Target: YlbG family protein, a bacterial protein. Sequence: MEIARKLLIVYYNNPNCLKKVASFGNLIYHSTKLRYAYIYVDEKNHKQIMESIKKINGVIKVEVSLNDLSDLRFNI
Starting binder, a nanobody numbered sequentially along its chain: QVQLQESGGGLVQPGGSLRLSCAASGDIYEYPFRGWYRQSPGKQRELVATIFYPLPTIHVYSVKGRFTISRENAKNAWYLQMNSLKPEDTGVYYCHAFFAFLGESWGQGTQVTVSS

Computed backbone of the complex, before any changes:
């Protein structure tokens, strides 16, 4: 059974924040050079989780990735 | 900033195929988010397909299974393969690159016309 997930893009200026960011879901990728990360979070709570991640020191911006997941499998 | 230029548009019959290319000047490696958009007469520009490196590619429902976005790591380019073209695919196609720290860049557009 698939659990609904939302992909967030987290932009940061300090990689020390990534451990705390990862506590909110499944952090599947980060780019040290470009300073962004992808994290899958529970869709039901994604707006609340976004606000919590935005408050972490070192996080600059949080965006929802494209919201067209109805036809996609969550395969990485 | 990078400069983008599309090529490969043209006139094709329904059921036909075209391959669009986006060539980038400058350091495109700083733009992990790239895509193709299109604009039909009288309508707003709409997303067709996008790359969020290194994730699997994303296509809008109306073109899924018919169009494929791809990138070429050895070149500063990405592509849109368009198969089984329909008249409703007619429009100006734009390539797009963006990243929150750098903003976005657009090509000038290439016309695709699907007509009998």
């Amino acid at each position: 059974m698939e659990i609904a997930r939302k992909l967030l893009i987290v932009y940061y200026n300090n990689p020390n924040c990534l451990k705390k960011v990862a506590s909110f879901g499944n952090l599947i990728y980060h780019s040290t050079k470009l300073r962004y990360a992808y994290i899958y979070v529970d869709e039901k709570n994604h707006k609340q989780i976004m606000e919590s991640i935005k408050k972490i020191n070192g996080v600059i911006k949080v965006e929802v990735s494209l919201n067209d997941l109805s036809d996609l499998r969550f395969n990485i | 900033q990078v400069q983008l230029q599309e090529s490969g548009g043209g006139l094709v019959q329904p059921g036909g195929s075209l391959r669009l290319s986006c060539a980038a000047s400058g350091d495109i490696y700083e733009y992990p988010f790239r895509g193709w958009y299109r604009q039909s007469p009288g309508k707003q520009r709409e997303l067709v397909a996008t790359i969020f490196y290194p994730l699997p590619t994303i296509h809008v429902y109306s073109v899924k299974g018919r169009f494929t976005i791809s990138r070429e790591n050895a070149k500063n380019a990405w592509y849109l393969q368009m198969n089984s073209l329909k008249p409703e695919d007619t429009g100006v196609y734009y390539c797009h690159a963006f990243f929150a720290f750098l903003g976005e860049s657009w090509g000038q557009g290439t016309q695709v016309t699907v007509s009998s």

Every structure and every outcome below is a model's prediction, and none has been tested in the laboratory.

## Step 1: P to V at position 56, F to R at position 99

Against the target, the variant with both swaps is predicted to perform far worse than the baseline, which here is the starting design. F99, in CDR3, lies against the target's Y11, L34 and Y36, while P56, in CDR2, has no steady contact. The variant's complex is not modelled reliably, so its new contacts can't be read. A likely reason is that R99 puts a charge where an aromatic ring had greasy and aromatic neighbours. The baseline stays.

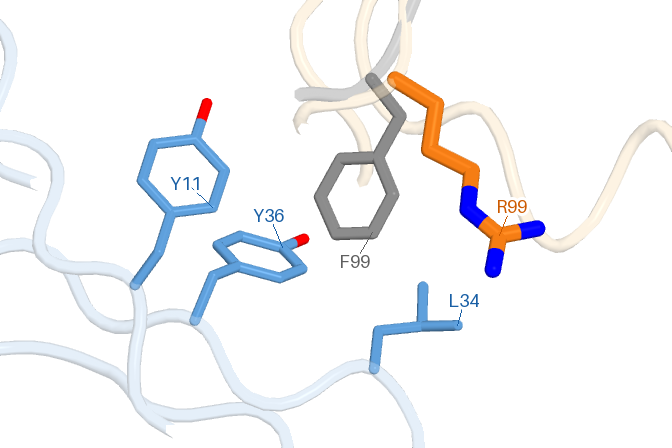
F to R at position 99, laid onto the earlier pose, with target residues Y11, L34 and Y36 (old side chain gray, new one orange, target blue). Each close-up shows one of several predicted models, with close polar atoms joined by dashes; some don't hold up in repeat predictions, and the text doesn't count them.

## Step 2: P to F at position 32, F to L at position 52

The double swap vs. the baseline, in predicted binding: a large advantage to the baseline. P32, in CDR1, sits against the target's L34 and Y36. F52, in CDR2, covers I9, Y38 and L66, and its backbone hydrogen-bonds to Y38. With both changed, no dependable arrangement emerges. Both new side chains are hydrophobic, so lost greasiness is not the explanation; a poor fit of size or shape may be. The two swaps can't be separated, and neither is kept.

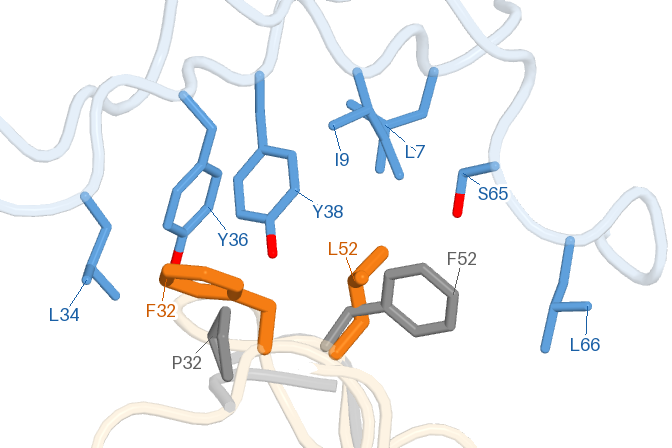
P to F at position 32 and F to L at position 52, laid onto the earlier pose, near target residues L7, I9, L34, Y36, Y38, S65 and L66.

## Step 3: P to Y at position 54

For binding to the target, this single swap is predicted to be strongly harmful. P54, in CDR2, is a compact residue resting on the target's Y29 and Y38. Tyrosine could in principle stack on those rings, yet the model finds no trustworthy placement for the variant. The probable problem is bulk: the new side chain is much larger than the proline it replaces. P54 remains in the baseline.

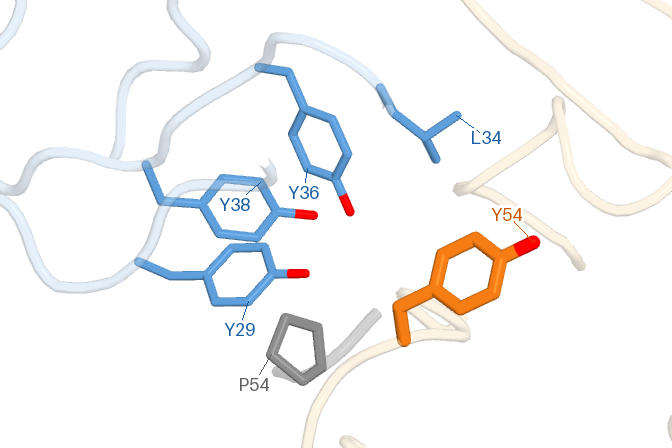
P to Y at position 54, laid onto the earlier pose, with target residues Y29, L34, Y36 and Y38.

## Step 4: Y to E at position 29

Relative to the baseline, this swap is predicted to make the interaction with the target stronger. Y29, in CDR1, only grazes the target's L34. E29 still touches lightly, but now reaches K33 as well. An acidic side chain near a lysine is a plausible source of the gain, through charge attraction, though the contact is too slight to count as a salt bridge. E29 is carried forward.

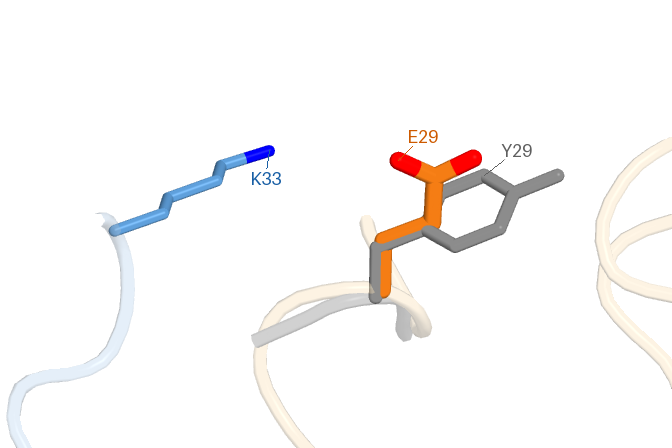
Y to E at position 29, with target residue K33.

## Step 5: E to F at position 29

The complex formed by the target and the binder bearing this swap is predicted to be looser than with the baseline. F29 keeps the faint touch on the target's L34 but loses the one on K33. Elsewhere, I58 in CDR2 gives up its contact with L66. Phenylalanine has no charge to offer the lysine, which fits the previous step. E29 stays.

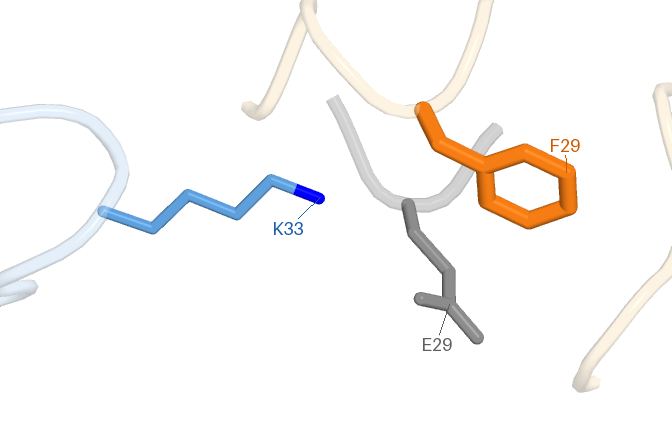
E to F at position 29, with target residue K33.

## Step 6: Y to F at position 53, A to M at position 100, F to W at position 101

Against the target, the triple variant is predicted to perform better than the baseline. In CDR3, A100 touches only the target's Y11, while M100 also reaches K61. F101 contacts Y11, R35 and I60; W101 keeps all three, adds Y12, and its side chain hydrogen-bonds to the backbone of L34 and R35. In CDR2, the backbone of residue 53 keeps its hydrogen bond to Y36 but drops the one to Y38.

There are costs too: F33 lets go of I9 and Y11, and F52 of I9. The larger CDR3 side chains probably outweigh them, but the three swaps arrive together and can't be ranked. All three join the baseline.

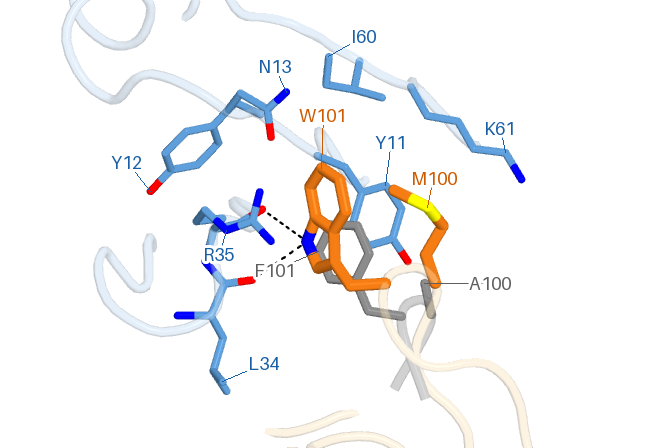
A to M at position 100 and F to W at position 101, with target residues Y11, Y12, N13, L34, R35, I60 and K61.

## Step 7: F to W at position 33, I to A at position 58, F to P at position 99

The triple swap vs. the baseline, in predicted binding: a large advantage to the baseline. F33, in CDR1, rests on the target's Y36; I58 brushes N67 and L72; F99 spans Y11, L34 and Y36. The variant gives no pose worth reading. Alanine and proline both offer less surface than the residues they replace, which may matter most at F99, the best-connected of the three. None of the swaps is isolated, and none is kept.

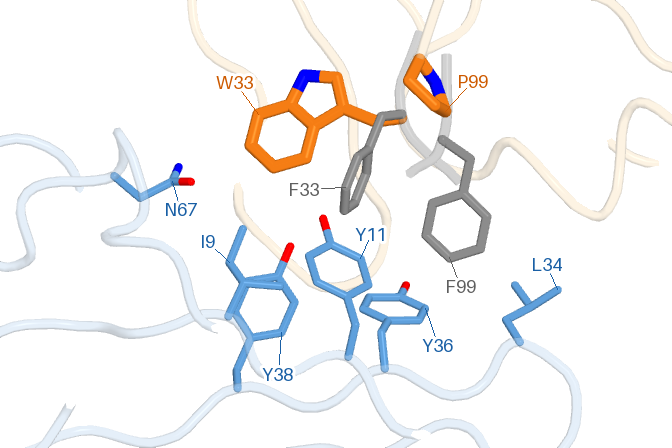
F to W at position 33 and F to P at position 99, laid onto the earlier pose, with target residues I9, Y11, L34, Y36, Y38 and N67.

## Step 8: E to D at position 30, F to V at position 52, P to R at position 56

For binding to the target, this trio is predicted to be strongly harmful. D30, in CDR1, forms a salt bridge with the target's K33 and settles on L34, which E30 only grazed. V52 trades L66 for Y38, and R56 loses a light touch on N67. The whole pose moves: P32 leaves L34, and the backbone hydrogen bond from F53 to Y36 disappears. One new salt bridge evidently doesn't make up for the rest. The baseline is unchanged.

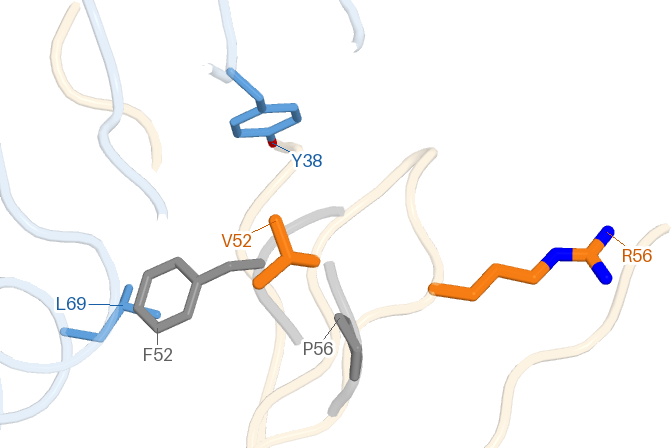
F to V at position 52 and P to R at position 56, with the old binder laid onto the new pose, near target residues Y38 and L69.

## Step 9: F to S at position 52, I to L at position 58

Relative to the baseline, this pair is predicted to make the interaction with the target weaker. F52 covers the target's L66; S52 merely grazes Y38 and N67. L58 makes contacts as light as those of I58, exchanging L72 for L66. F33 regains I9 and F53 picks up Y29, but the prediction still falls. Serine's small, polar side chain is a poor substitute for a ring over a leucine, which probably contributes. Neither swap is kept.

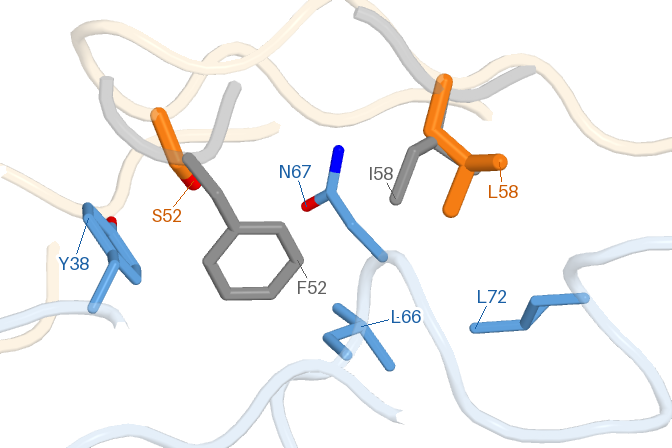
F to S at position 52 and I to L at position 58, with the old binder laid onto the new pose, near target residues Y38, L66, N67 and L72.

## Step 10: L to N at position 55

The complex formed by the target and the binder bearing this swap is predicted to be much looser than with the baseline. L55, in CDR2, lies against the target's L7, Y38 and N67. N55 holds none of them steadily, and the pose shifts, costing P32 its contact with L34 and P54 its contact with Y38. Since this is a lone swap, the loss can be tied to it: a polar amide likely suits this mostly hydrophobic spot badly. L55 stays.

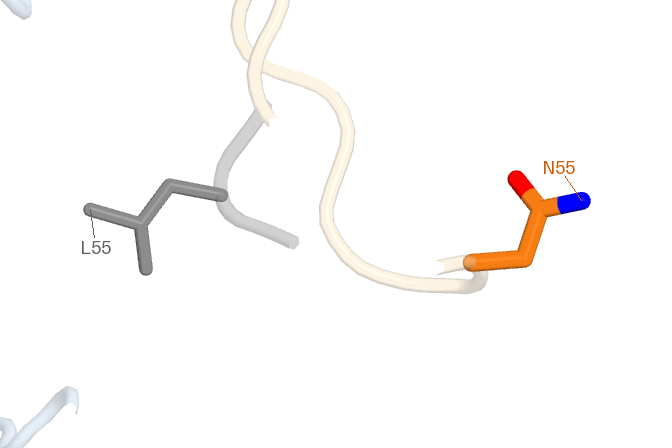
L to N at position 55, with the old binder laid onto the new pose and no target residue close enough to be drawn.

## Step 11: E to F at position 29

Against the target, this variant is predicted to perform far worse than the baseline. The same swap appeared in step 5, but the baseline now also carries F53, M100 and W101. F29 has no lasting contact, and the pose shifts: P32 leaves the target's L34, L55 leaves L7, and W101 leaves Y12. Loss of the negative charge near K33 remains a reasonable explanation, although E29 itself touches only L34 in this baseline. E29 stays.

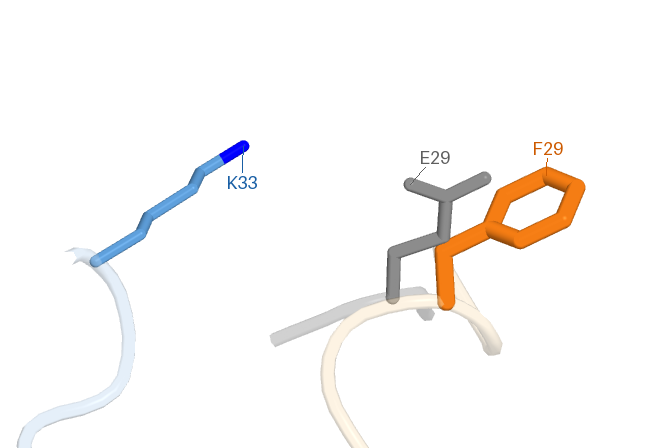
E to F at position 29, with target residue K33.

## Step 12: E to P at position 30, F to N at position 52, P to I at position 54

The triple swap vs. the baseline, in predicted binding: a large advantage to the baseline. N52 gains hydrogen bonds, from its side chain to the target's Y38 and from its backbone to N67, but abandons L66. I54 keeps Y29 and trades Y38 for Y36, while P30 grazes L34 just as E30 did. The pose shifts, and contacts from P32 to L34 and L55 to L7 are lost. The added polar bonds apparently don't repay that disruption. The baseline stands.

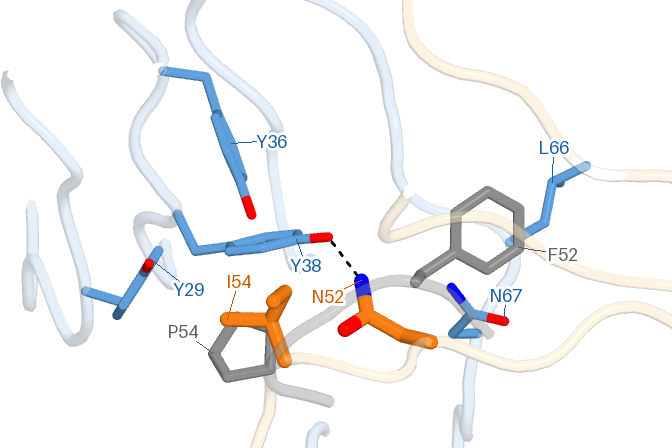
F to N at position 52 and P to I at position 54, with target residues Y29, Y36, Y38, L66 and N67.

## Step 13: F to R at position 52, L to M at position 55

For binding to the target, this pair is predicted to be beneficial. R52 still lies along the target's L66, and its backbone now hydrogen-bonds to Y38. M55 keeps L7, Y38 and N67 and adds I28. F33 regains I9, and F53 gains Y29. Methionine's long, flexible, hydrophobic chain plausibly suits this pocket, while arginine's long chain can cover a leucine despite its charge. The two swaps' shares are unknown. Both are carried forward.

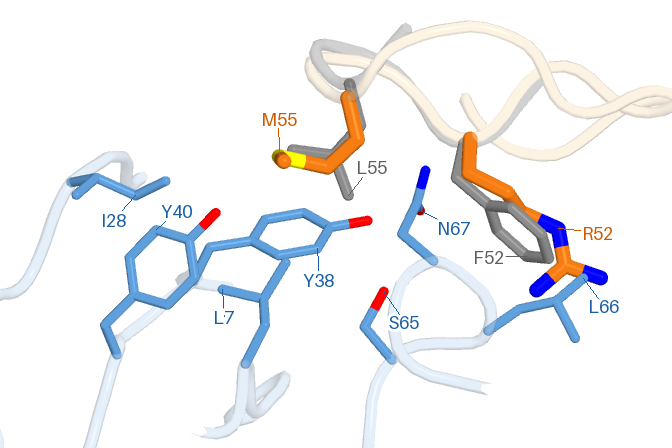
F to R at position 52 and L to M at position 55, with target residues L7, I28, Y38, Y40, S65, L66 and N67.

## Step 14: M to D at position 55, P to W at position 56

Relative to the baseline, this pair is predicted to make the interaction with the target much weaker. D55 loses all four of M55's partners: L7, I28, Y38 and N67. P56 had a backbone hydrogen bond to N67; W56 rests on Y38 instead. The pose shifts, and R52 loses its backbone bond to Y38. A charged, short side chain among hydrophobic residues is a likely cause, though W56 may share the blame. Neither is kept.

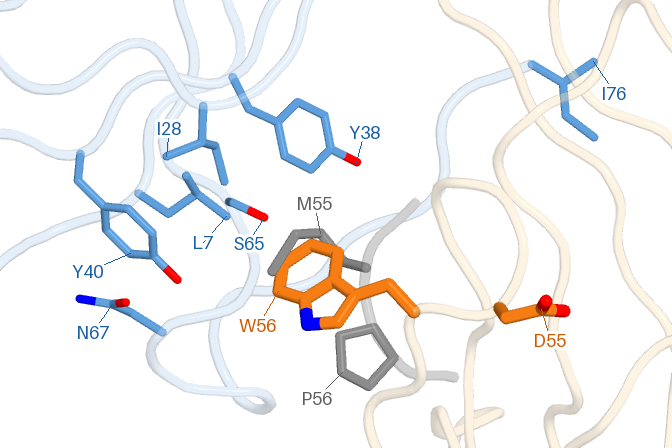
M to D at position 55 and P to W at position 56, with target residues L7, I28, Y38, Y40, S65, N67 and I76.

## Step 15: F to H at position 33, F to M at position 53, F to L at position 99

The complex formed by the target and the binder bearing these three swaps is predicted to be much looser than with the baseline. H33 gives up the target's I9 and Y36 for a glancing touch on Y38 and S65. M53 drops Y29 and moves its backbone hydrogen bond from Y36 to Y38. L99 retains L34 but not Y11 or Y36. Three aromatic rings vanish at once from a tyrosine-rich surface, a probable reason for the fall. The baseline is unchanged.

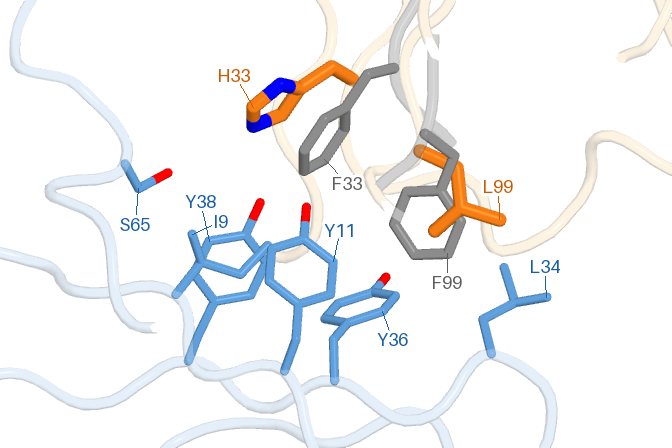
F to H at position 33 and F to L at position 99, with target residues I9, Y11, L34, Y36, Y38 and S65.

## Step 16: F to Q at position 33, M to A at position 55

Against the target, the double variant is predicted to perform far worse than the baseline. F33 rests on the target's I9 and Y36, and M55 on L7, I28, Y38 and N67. The variant yields no arrangement the model trusts. Glutamine is polar and alanine small, so both sites probably lose hydrophobic cover. Neither swap is kept.

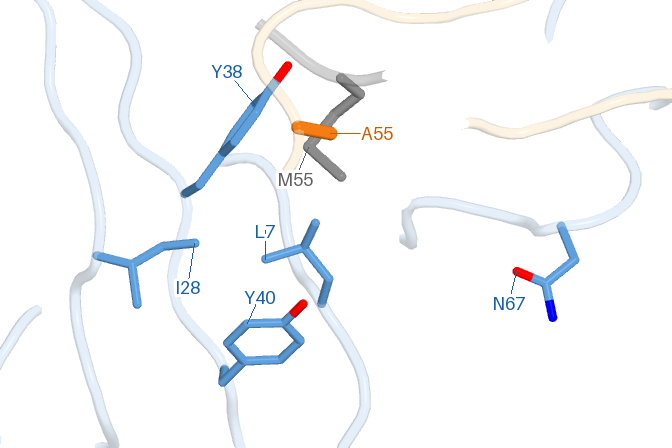
M to A at position 55, with target residues L7, I28, Y38, Y40 and N67.

## Step 17: P to G at position 56, F to Y at position 99

The double swap vs. the baseline, in predicted binding: a large advantage to the baseline. P56 offers the target's N67 a backbone hydrogen bond, and F99 covers Y11, L34 and Y36. Again the complex can't be placed with confidence. Tyrosine differs from phenylalanine only by a hydroxyl, and glycine makes the loop more flexible; either could matter, and the contacts don't say which. The baseline stands.

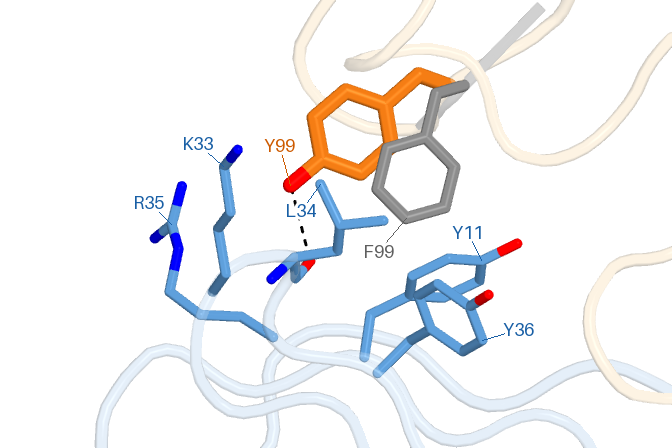
F to Y at position 99, with target residues Y11, K33, L34, R35 and Y36.

## Step 18: W to D at position 101

For binding to the target, this single swap is predicted to be harmful. W101 touches the target's Y11, Y12, R35 and I60, and its side chain hydrogen-bonds to the backbone of L34. D101 keeps none of this. Aspartate is too small to replace the broad aromatic surface, and its charge evidently finds no lasting partner, even with R35 nearby. W101 stays.

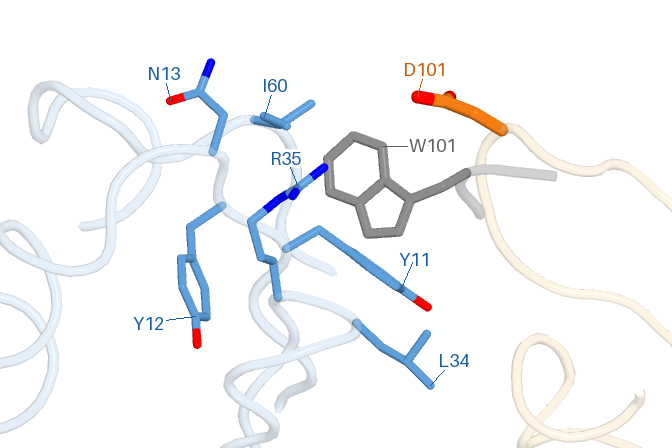
W to D at position 101, with target residues Y11, Y12, N13, L34, R35 and I60.

## What this target wants from a binder

The best design is the one from step 13, carrying E29, R52, F53, M55, M100 and W101. It is predicted to bind far better than the start, with moderate confidence in its interface.

Final binder: QVQLQESGGGLVQPGGSLRLSCAASGDIEEYPFRGWYRQSPGKQRELVATIRFPMPTIHVYSVKGRFTISRENAKNAWYLQMNSLKPEDTGVYYCHAFFMWLGESWGQGTQVTVSS

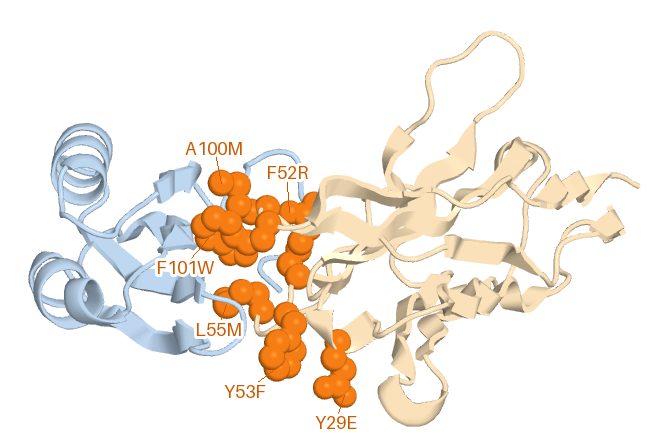
The whole final complex, target pale blue and binder pale orange, with the side chains that differ from the start as orange spheres.

The predictions favor a hydrophobic, aromatic-rich binder face. In CDR3, W101 deserves protection: its lone swap to aspartate loses every contact. M100 arrived alongside it, so its own value is unproven. F99 covers Y11, L34 and Y36, and arginine, proline, leucine and tyrosine all fare badly there, though always in company. F33 shows the same pattern with tryptophan, histidine and glutamine.

In CDR2, position 55 wants a long hydrophobic side chain. Leucine serves, methionine comes with a gain, and asparagine fails alone; aspartate and alanine fail in combinations. P54 is best left compact, since tyrosine alone is strongly harmful. Position 52 is subtler: arginine appears in a winning pair, while leucine, valine, serine and asparagine appear only in losing sets. Changes at P56 also lose every time, but never alone.

In CDR1, glutamate at position 29 is favored over both tyrosine and phenylalanine, plausibly because of K33. Above all, avoid buying a new polar contact at the price of the hydrophobic ones: neither the salt bridge from D30 nor the hydrogen bonds from N52 accompany a predicted gain.